# Designing a minibinder against a YwqK family antitoxin

The target is a YwqK family antitoxin from a Bacillaceae toxin-antitoxin system, or possibly one domain of it. Its site consists largely of strands, bordered by helices and loops, and mixes aromatic and aliphatic side chains with polar and charged ones.

Target sequence: MEKNIFDKDYVVSKGTDFVEELWFSTHGDIVLDKPEEEGGKPFTGLVYELYNNGNLNYYANYVNGFIEGELIEFYKSGKLKAIKTLIHGQSNGQERRWHENGKKVLREIINLV

The 63-residue binder meets this site mainly through three strands.

Starting design: MLEDYKFQYPIIPLADGEVMVFVLAINKNGKKASYNVTIKKEDLTSEMMEELKSLAIEEFSLQ

The predicted pose of the binder on its target:
């Protein structure tokens, strides 16, 4: 089973920079296209943030203000860090993690020590 | 020092007793900076939240 992981150029070209363009609702659980007090509406689209060095921090698709699908996270170096699956912004328990050197974290094998 | 920042810090529940915390700091001019972390629920103390707010503020420094 292979997953398509977008690179920075694709994500930036298609997505919306959260820090520059988006807001949380007053309760903090819904992402809006402008401040709630200014009539912000729940945002739908690809969202990302960049680290201060310009590398991709994470990206995810939002639907009506909640993450729907995979949240893809990266280390500041640009290496893949984690893939978490969310439904209405809440984890369904599916998660994969990698060490910064690219090796997958195998929790059961690692934890047998 | 943290005198004029506003914060939003949504918490995403994860499996296995973890949470993902996004901390958004907003300065007087409406500029934003963000920091996120995944930690165990029990580690999200008031002291940790204050540290996370400080880390979000540090993202404003000359970057």
């Amino acid at each position: 089973m292979e997953k398509n992981i977008f690179d920075k150029d694709y994500v930036v070209s298609k997505g919306t920079d959260f820090v520059e363009e988006l807001w949380f609702s007053t309760h903090g659980d819904i992402v809006l296209d402008k401040p709630e007090e200014e009539g912000g509406k729940p945002f739908t689209g690809l969202v990302y943030e960049l680290y201060n060095n310009g590398n991709l921090n994470y990206y995810a698709n939002y639907v009506n203000g909640f993450i729907e699908g995979e949240l893809i996270e990266f280390y500041k170096s640009g290496k893949l860090k984690a893939i978490k699956t969310l439904i209405h912004g809440q984890s369904n328990g599916q998660e994969r993690r990698w060490h910064e050197n690219g090796k997958k974290v195998l929790r059961e094998i690692i934890n047998l020590v | 020092m943290l005198e004029d920042y506003k914060f939003q810090y949504p918490i995403i529940p994860l499996a296995d007793g973890e949470v993902m915390v996004f901390v958004l700091a907003i300065n007087k001019n409406g500029k934003k900076a963000s920091y996120n972390v995944t930690i165990k629920k029990e580690d999200l103390t008031s002291e940790m939240m204050e540290e996370l707010k400080s880390l979000a503020i540090e993202e404003f420094s000359l970057q």

However plausible they seem, all structures and binding effects here are computed, not measured. Each variant is built on the best design so far, called the parent sequence. Substitutions are always in the binder, and target residues are identified as such.

1. Where does Y9H/Q63R stand relative to the starting design? Ahead in predicted binding, so it becomes the parent sequence. Neither residue at position 9 makes a lasting contact, and position 63 merely shifts from brushing target N52 to brushing target L50. Elsewhere, binder E18 gains a salt bridge to target R107, while binder P13 and L14 lose a backbone hydrogen bond and packing with target S91. These changes leave the gain largely unexplained.

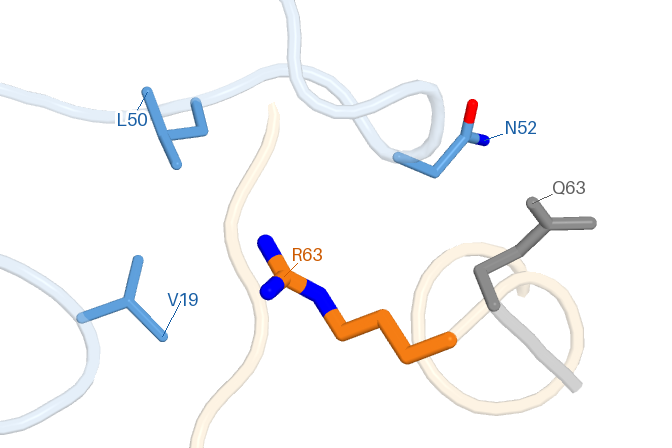
Q63R beside target V19, L50 and N52, with the old side chain gray, the new one orange and target residues blue. Dashes in these pictures mark polar contacts in a single prediction; a bond that most other predictions lack is treated as absent in the text.

2. Is K32I/T38V/R63L worse at binding than the parent sequence? Yes, it is predicted to be far worse. Binder K32, on the third strand, hydrogen-bonds to the backbone of target V19 and L22 and lies against target V19 and W23, while binder T38 hydrogen-bonds to target K84. Isoleucine and valine side chains cannot make those bonds, and the variant cannot be placed reliably. No single substitution can be blamed.

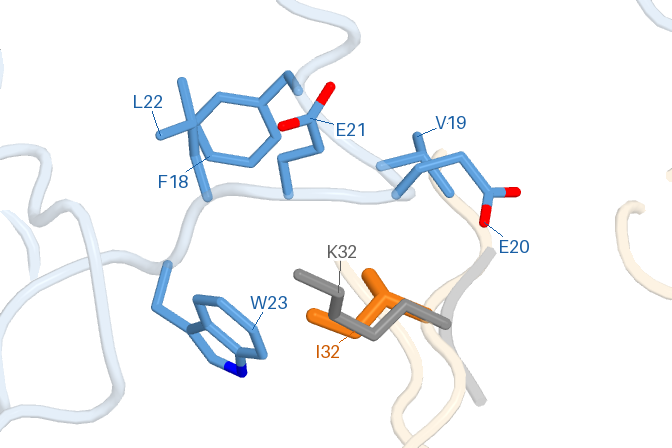
K32I laid onto the parent's pose, near target V19, L22 and W23.

3. What does P13I/L14T/K32E do to binding strength? Predicted strength falls sharply, and no dependable complex emerges. In the parent's first strand, P13 grazes target S91 and L14 rests on target K84. Glutamate at 32 would bring negative charge near target E20 and E21, a plausible liability, though the other substitutions may contribute.

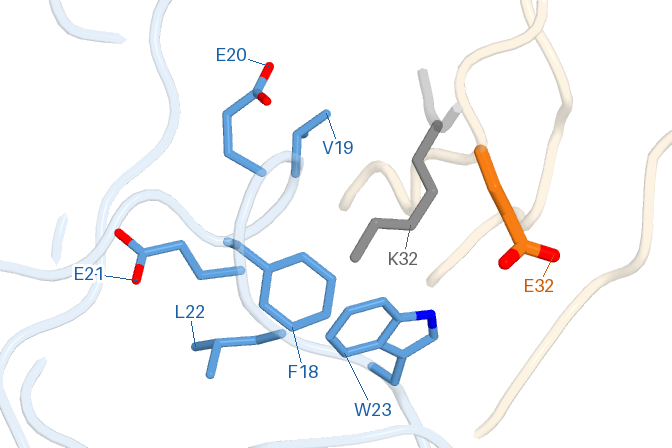
K32E superimposed on the parent's pose, beside target F18 through W23.

4. Is binding gained or reduced with L24S/K32Y/S34A? Greatly reduced, by prediction, with the binder's placement uncertain. Besides replacing the lysine, this variant removes binder L24, which nestles against target F18 and F24, and the hydroxyl of binder S34, which bonds to target E49. Any of these losses could matter.

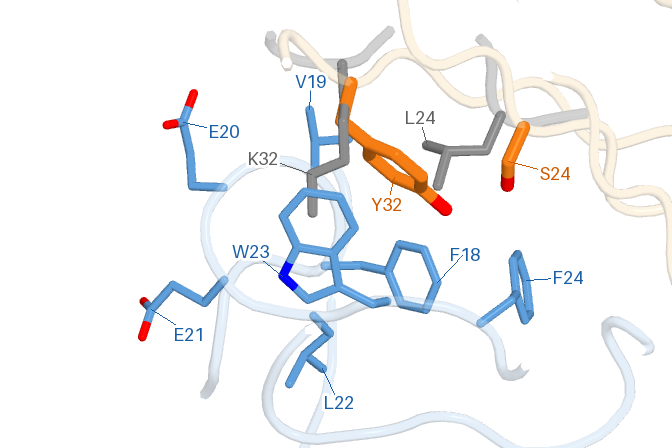
K32Y and L24S with target F18 through F24.

5. How does M20Q compare with the parent sequence? It falls behind in modelled binding. Methionine, on the second strand, lies against target L71 and E73. Glutamine instead hydrogen-bonds to target E73 and K84, and binder N36 loses its bond to target N57. The new polar bonds probably fail to repay the lost nonpolar packing and the cost of shedding water.

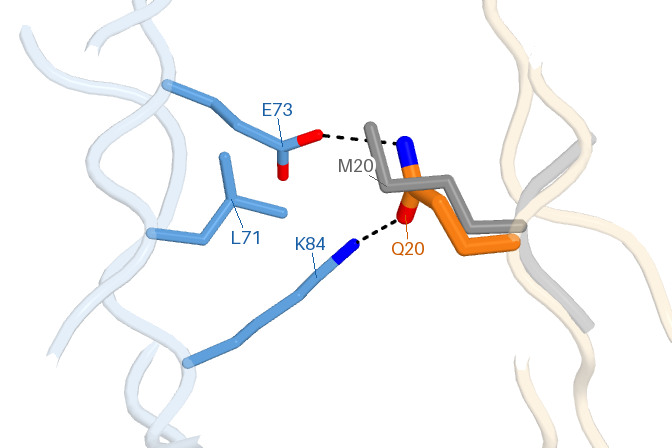
M20Q with target L71, E73 and K84.

6. Does Q8G/K32E bind less well than the parent sequence? Yes, far less well in the prediction, which yields no trustworthy arrangement. Binder Q8 leans on target F24 and hydrogen-bonds to its backbone. Glycine removes that side chain and tends to destabilize strands, but its effect cannot be separated from the charge reversal at 32.

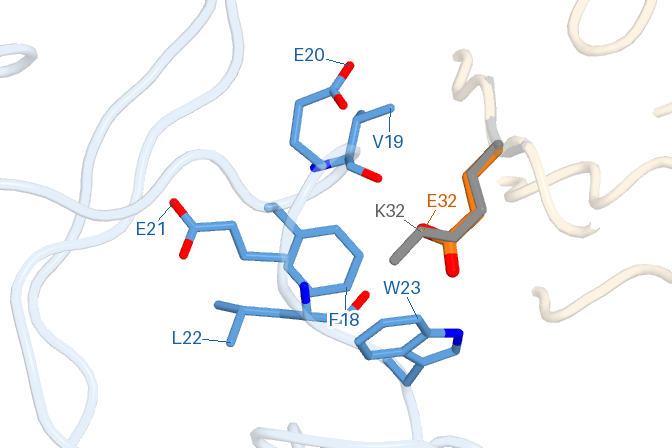
K32E overlaid on the parent's pose, near target V19, E20, E21 and L22.

7. What is the impact of K32V/T38R/L62H? Computed binding strength drops steeply, leaving the binding geometry unresolved. The lysine is gone again, arginine puts positive charge where threonine bonded to target K84, and histidine replaces a leucine resting on target N52. The causes remain entangled.

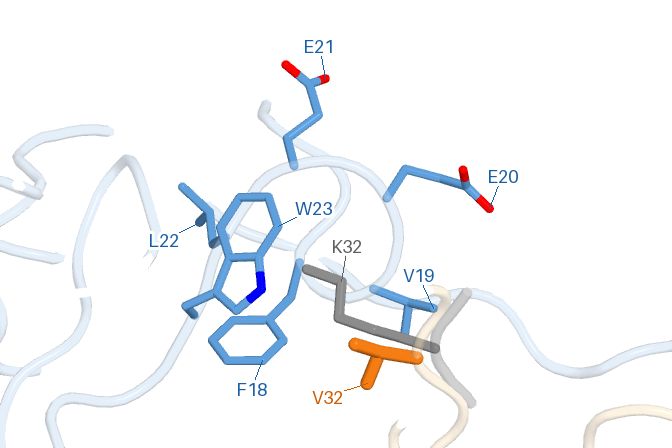
K32V laid onto the parent's pose, beside target V19, L22 and W23.

8. Does K32V alone gain or lose binding? It is predicted to lose a great deal. This substitution by itself leaves the binder without a credible placement. Valine suits strands, but it is short and has no side-chain hydrogen-bond donor, which suggests that lysine's reach to the backbone of target V19 and L22 anchors the interface.

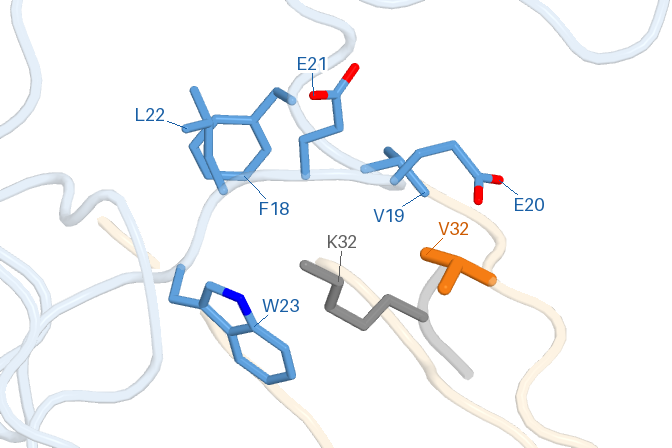
K32V with target F18 through W23.

9. Where does E18W/A33S stand against the parent sequence? Behind it in predicted binding. Binder E18 forms salt bridges with target R97 and R107, despite the like charge of target E95 nearby, whereas tryptophan finds no stable partner. Position 33 only skims target V19 either way, so the lost bridges are the likelier cause, though not an isolated one.

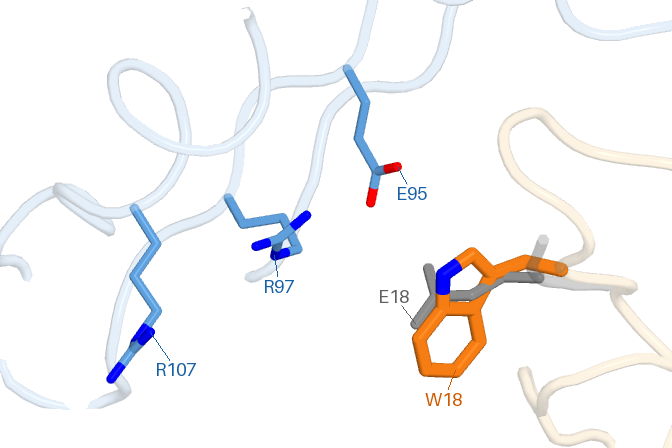
E18W with target E95, R97 and R107.

10. Is P10Y/I12L/K32N worse than the parent sequence? No, it is predicted to bind better, and all three substitutions carry forward. Tyrosine keeps proline's contacts with target F24 and G28 and adds target D29. Leucine keeps target L86 and adds target G89. Asparagine retains the packing at 32 and the bond to target V19, but not that to target L22. Binder E18 and N36 also lose their bonds to target R107 and N57, respectively. Broader first-strand packing may outweigh these losses.

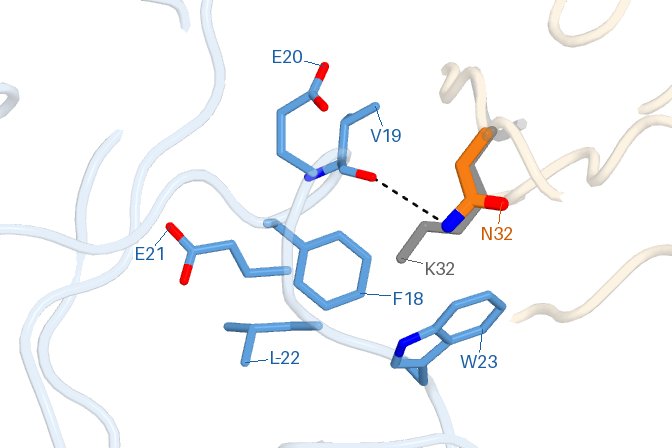
K32N with target V19, L22 and W23.

11. How does L24M/E59D affect binding strength? Modelled strength decreases. Methionine keeps target F18 but trades target F24 for W23, while aspartate turns a glancing contact with target N52 into packing and a hydrogen bond. Branched leucine may fit the aromatic patch better, but neither substitution is tested alone.

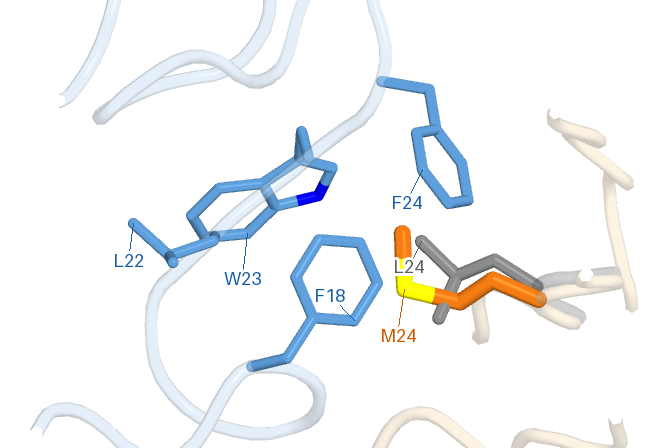
L24M with target F18, W23 and F24.

12. Is binding gained or reduced with N32K? Gained, according to the prediction, so lysine returns to the parent sequence. It touches target V19 and W23 as asparagine does, and restores the bond to the backbone of target L22, probably through its greater length. The earlier gain therefore seems to have come from P10Y/I12L, in spite of K32N.

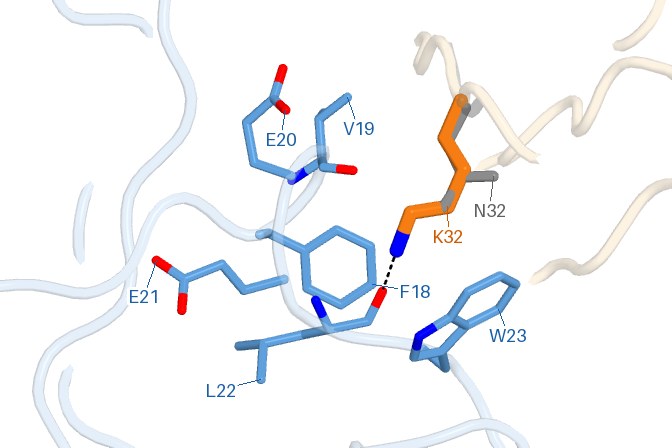
N32K with target V19, L22 and W23.

13. Where does N36H fall relative to the parent sequence? Behind, in computed binding. Asparagine here only brushes target N57 and Y58, while histidine bonds to the former and presses against the latter. Binder P13 regains its backbone bond to target S91, but binder T38 loses its bond to target K84. The larger ring may shift the third strand unfavorably.

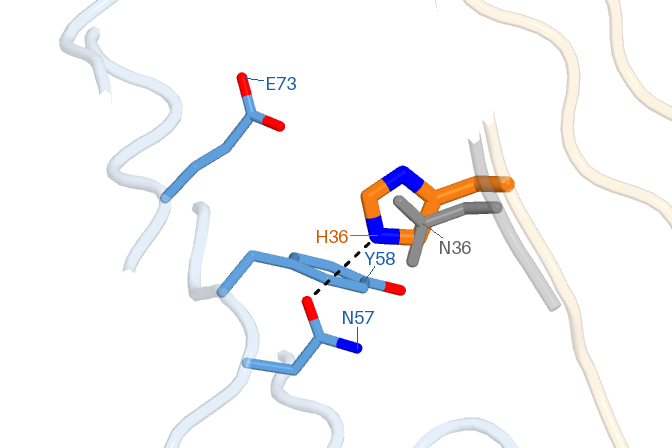
N36H with target N57, Y58 and E73.

14. Is A15I worse at binding than the parent sequence? No, it is predicted to be about equivalent, and alanine stays. Alanine lightly touches target S91, G93 and I109, whereas isoleucine sits against target G93, E95 and R107. Nonpolar bulk may earn little among these charged neighbors.

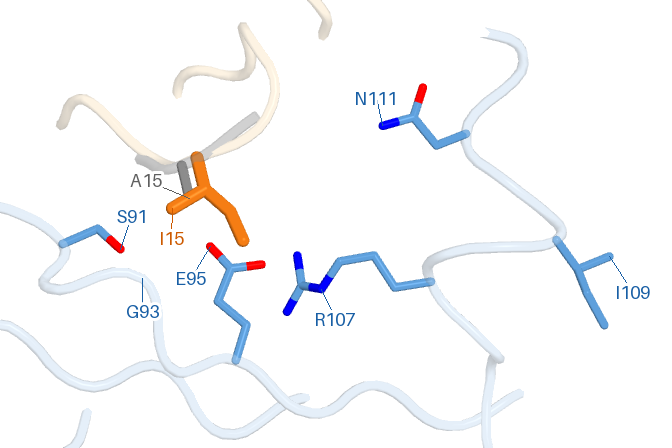
A15I with target G93, E95, R107 and I109.

15. What happens to binding strength with K32F? It is expected to fall drastically, and no convincing complex is found. Phenylalanine could in principle pack with target W23, but its ring cannot replace lysine's hydrogen bonds to the target backbone. As with valine, hydrophobicity appears insufficient here.

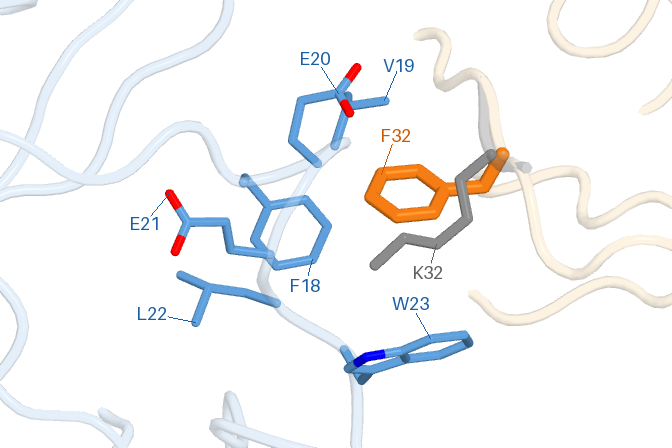
K32F superimposed on the parent's pose, near target V19, L22 and W23.

16. Does Y10N strengthen or weaken binding? It strengthens predicted binding and joins the parent sequence. Asparagine keeps target F24 and contacts target G28 in place of D29. Binder P13 gains packing with target Q90 and a backbone bond to target S91, which binder L14 now also contacts, although binder L12 leaves target L86. The smaller residue may let the first strand settle more closely.

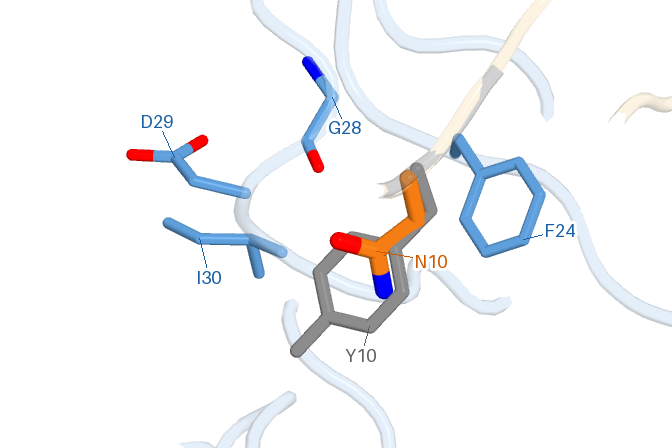
Y10N with target F24, G28 and D29.

17. Where does P13N/T38W stand relative to the parent sequence? Behind it in modelled binding. Asparagine keeps the backbone bond to target S91 but loses proline's packing with target Q90. Tryptophan exchanges threonine's hydrogen bond for contact with target A82, K84 and R97, and binder M20 loses target L71. Crowding by the large ring is plausible, but either substitution could be responsible.

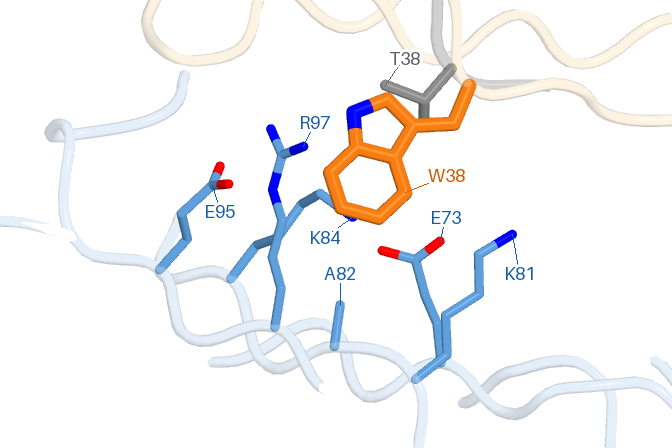
T38W with target A82, K84 and R97.

The best design is variant 16, which carries Y9H/P10N/I12L/Q63R relative to the start. It is predicted to bind far better than the starting design, with a confidently modelled interface.

Final design: MLEDYKFQHNILPLADGEVMVFVLAINKNGKKASYNVTIKKEDLTSEMMEELKSLAIEEFSLR

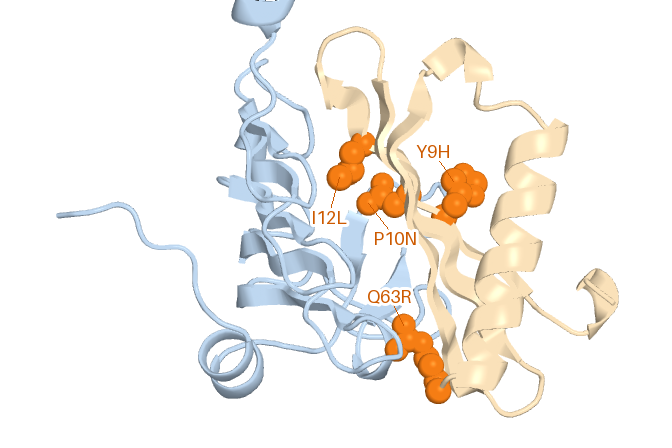
The final complex, with the target pale blue, the binder pale orange and side chains that differ from the start as orange spheres.

What, then, does this target want from a binder? Above all, the predictions favor lysine at 32, reaching the backbone of target V19 and L22, with asparagine a weaker alternative. They favor a nonpolar second strand, with M20 against target L71, F22 against target F24 and Y58, and L24 against target F18 and F24. Around this core, the best design keeps polar partners: binder Q8, E18, S34, N36 and T38 meet the target's F24 backbone, R97, E49, N57 and K84, respectively. On the first strand, asparagine is preferred to tyrosine at 10, with binder P13 paired to the backbone of target S91.

The predictions disfavor hydrophobic residues at 32, glutamine at 20 and histidine at 36, and show no benefit from isoleucine at 15. Glutamate or tyrosine at 32, replacements for L24, and tryptophan at 18 or 38 also look best avoided, though that evidence comes only from combined substitutions.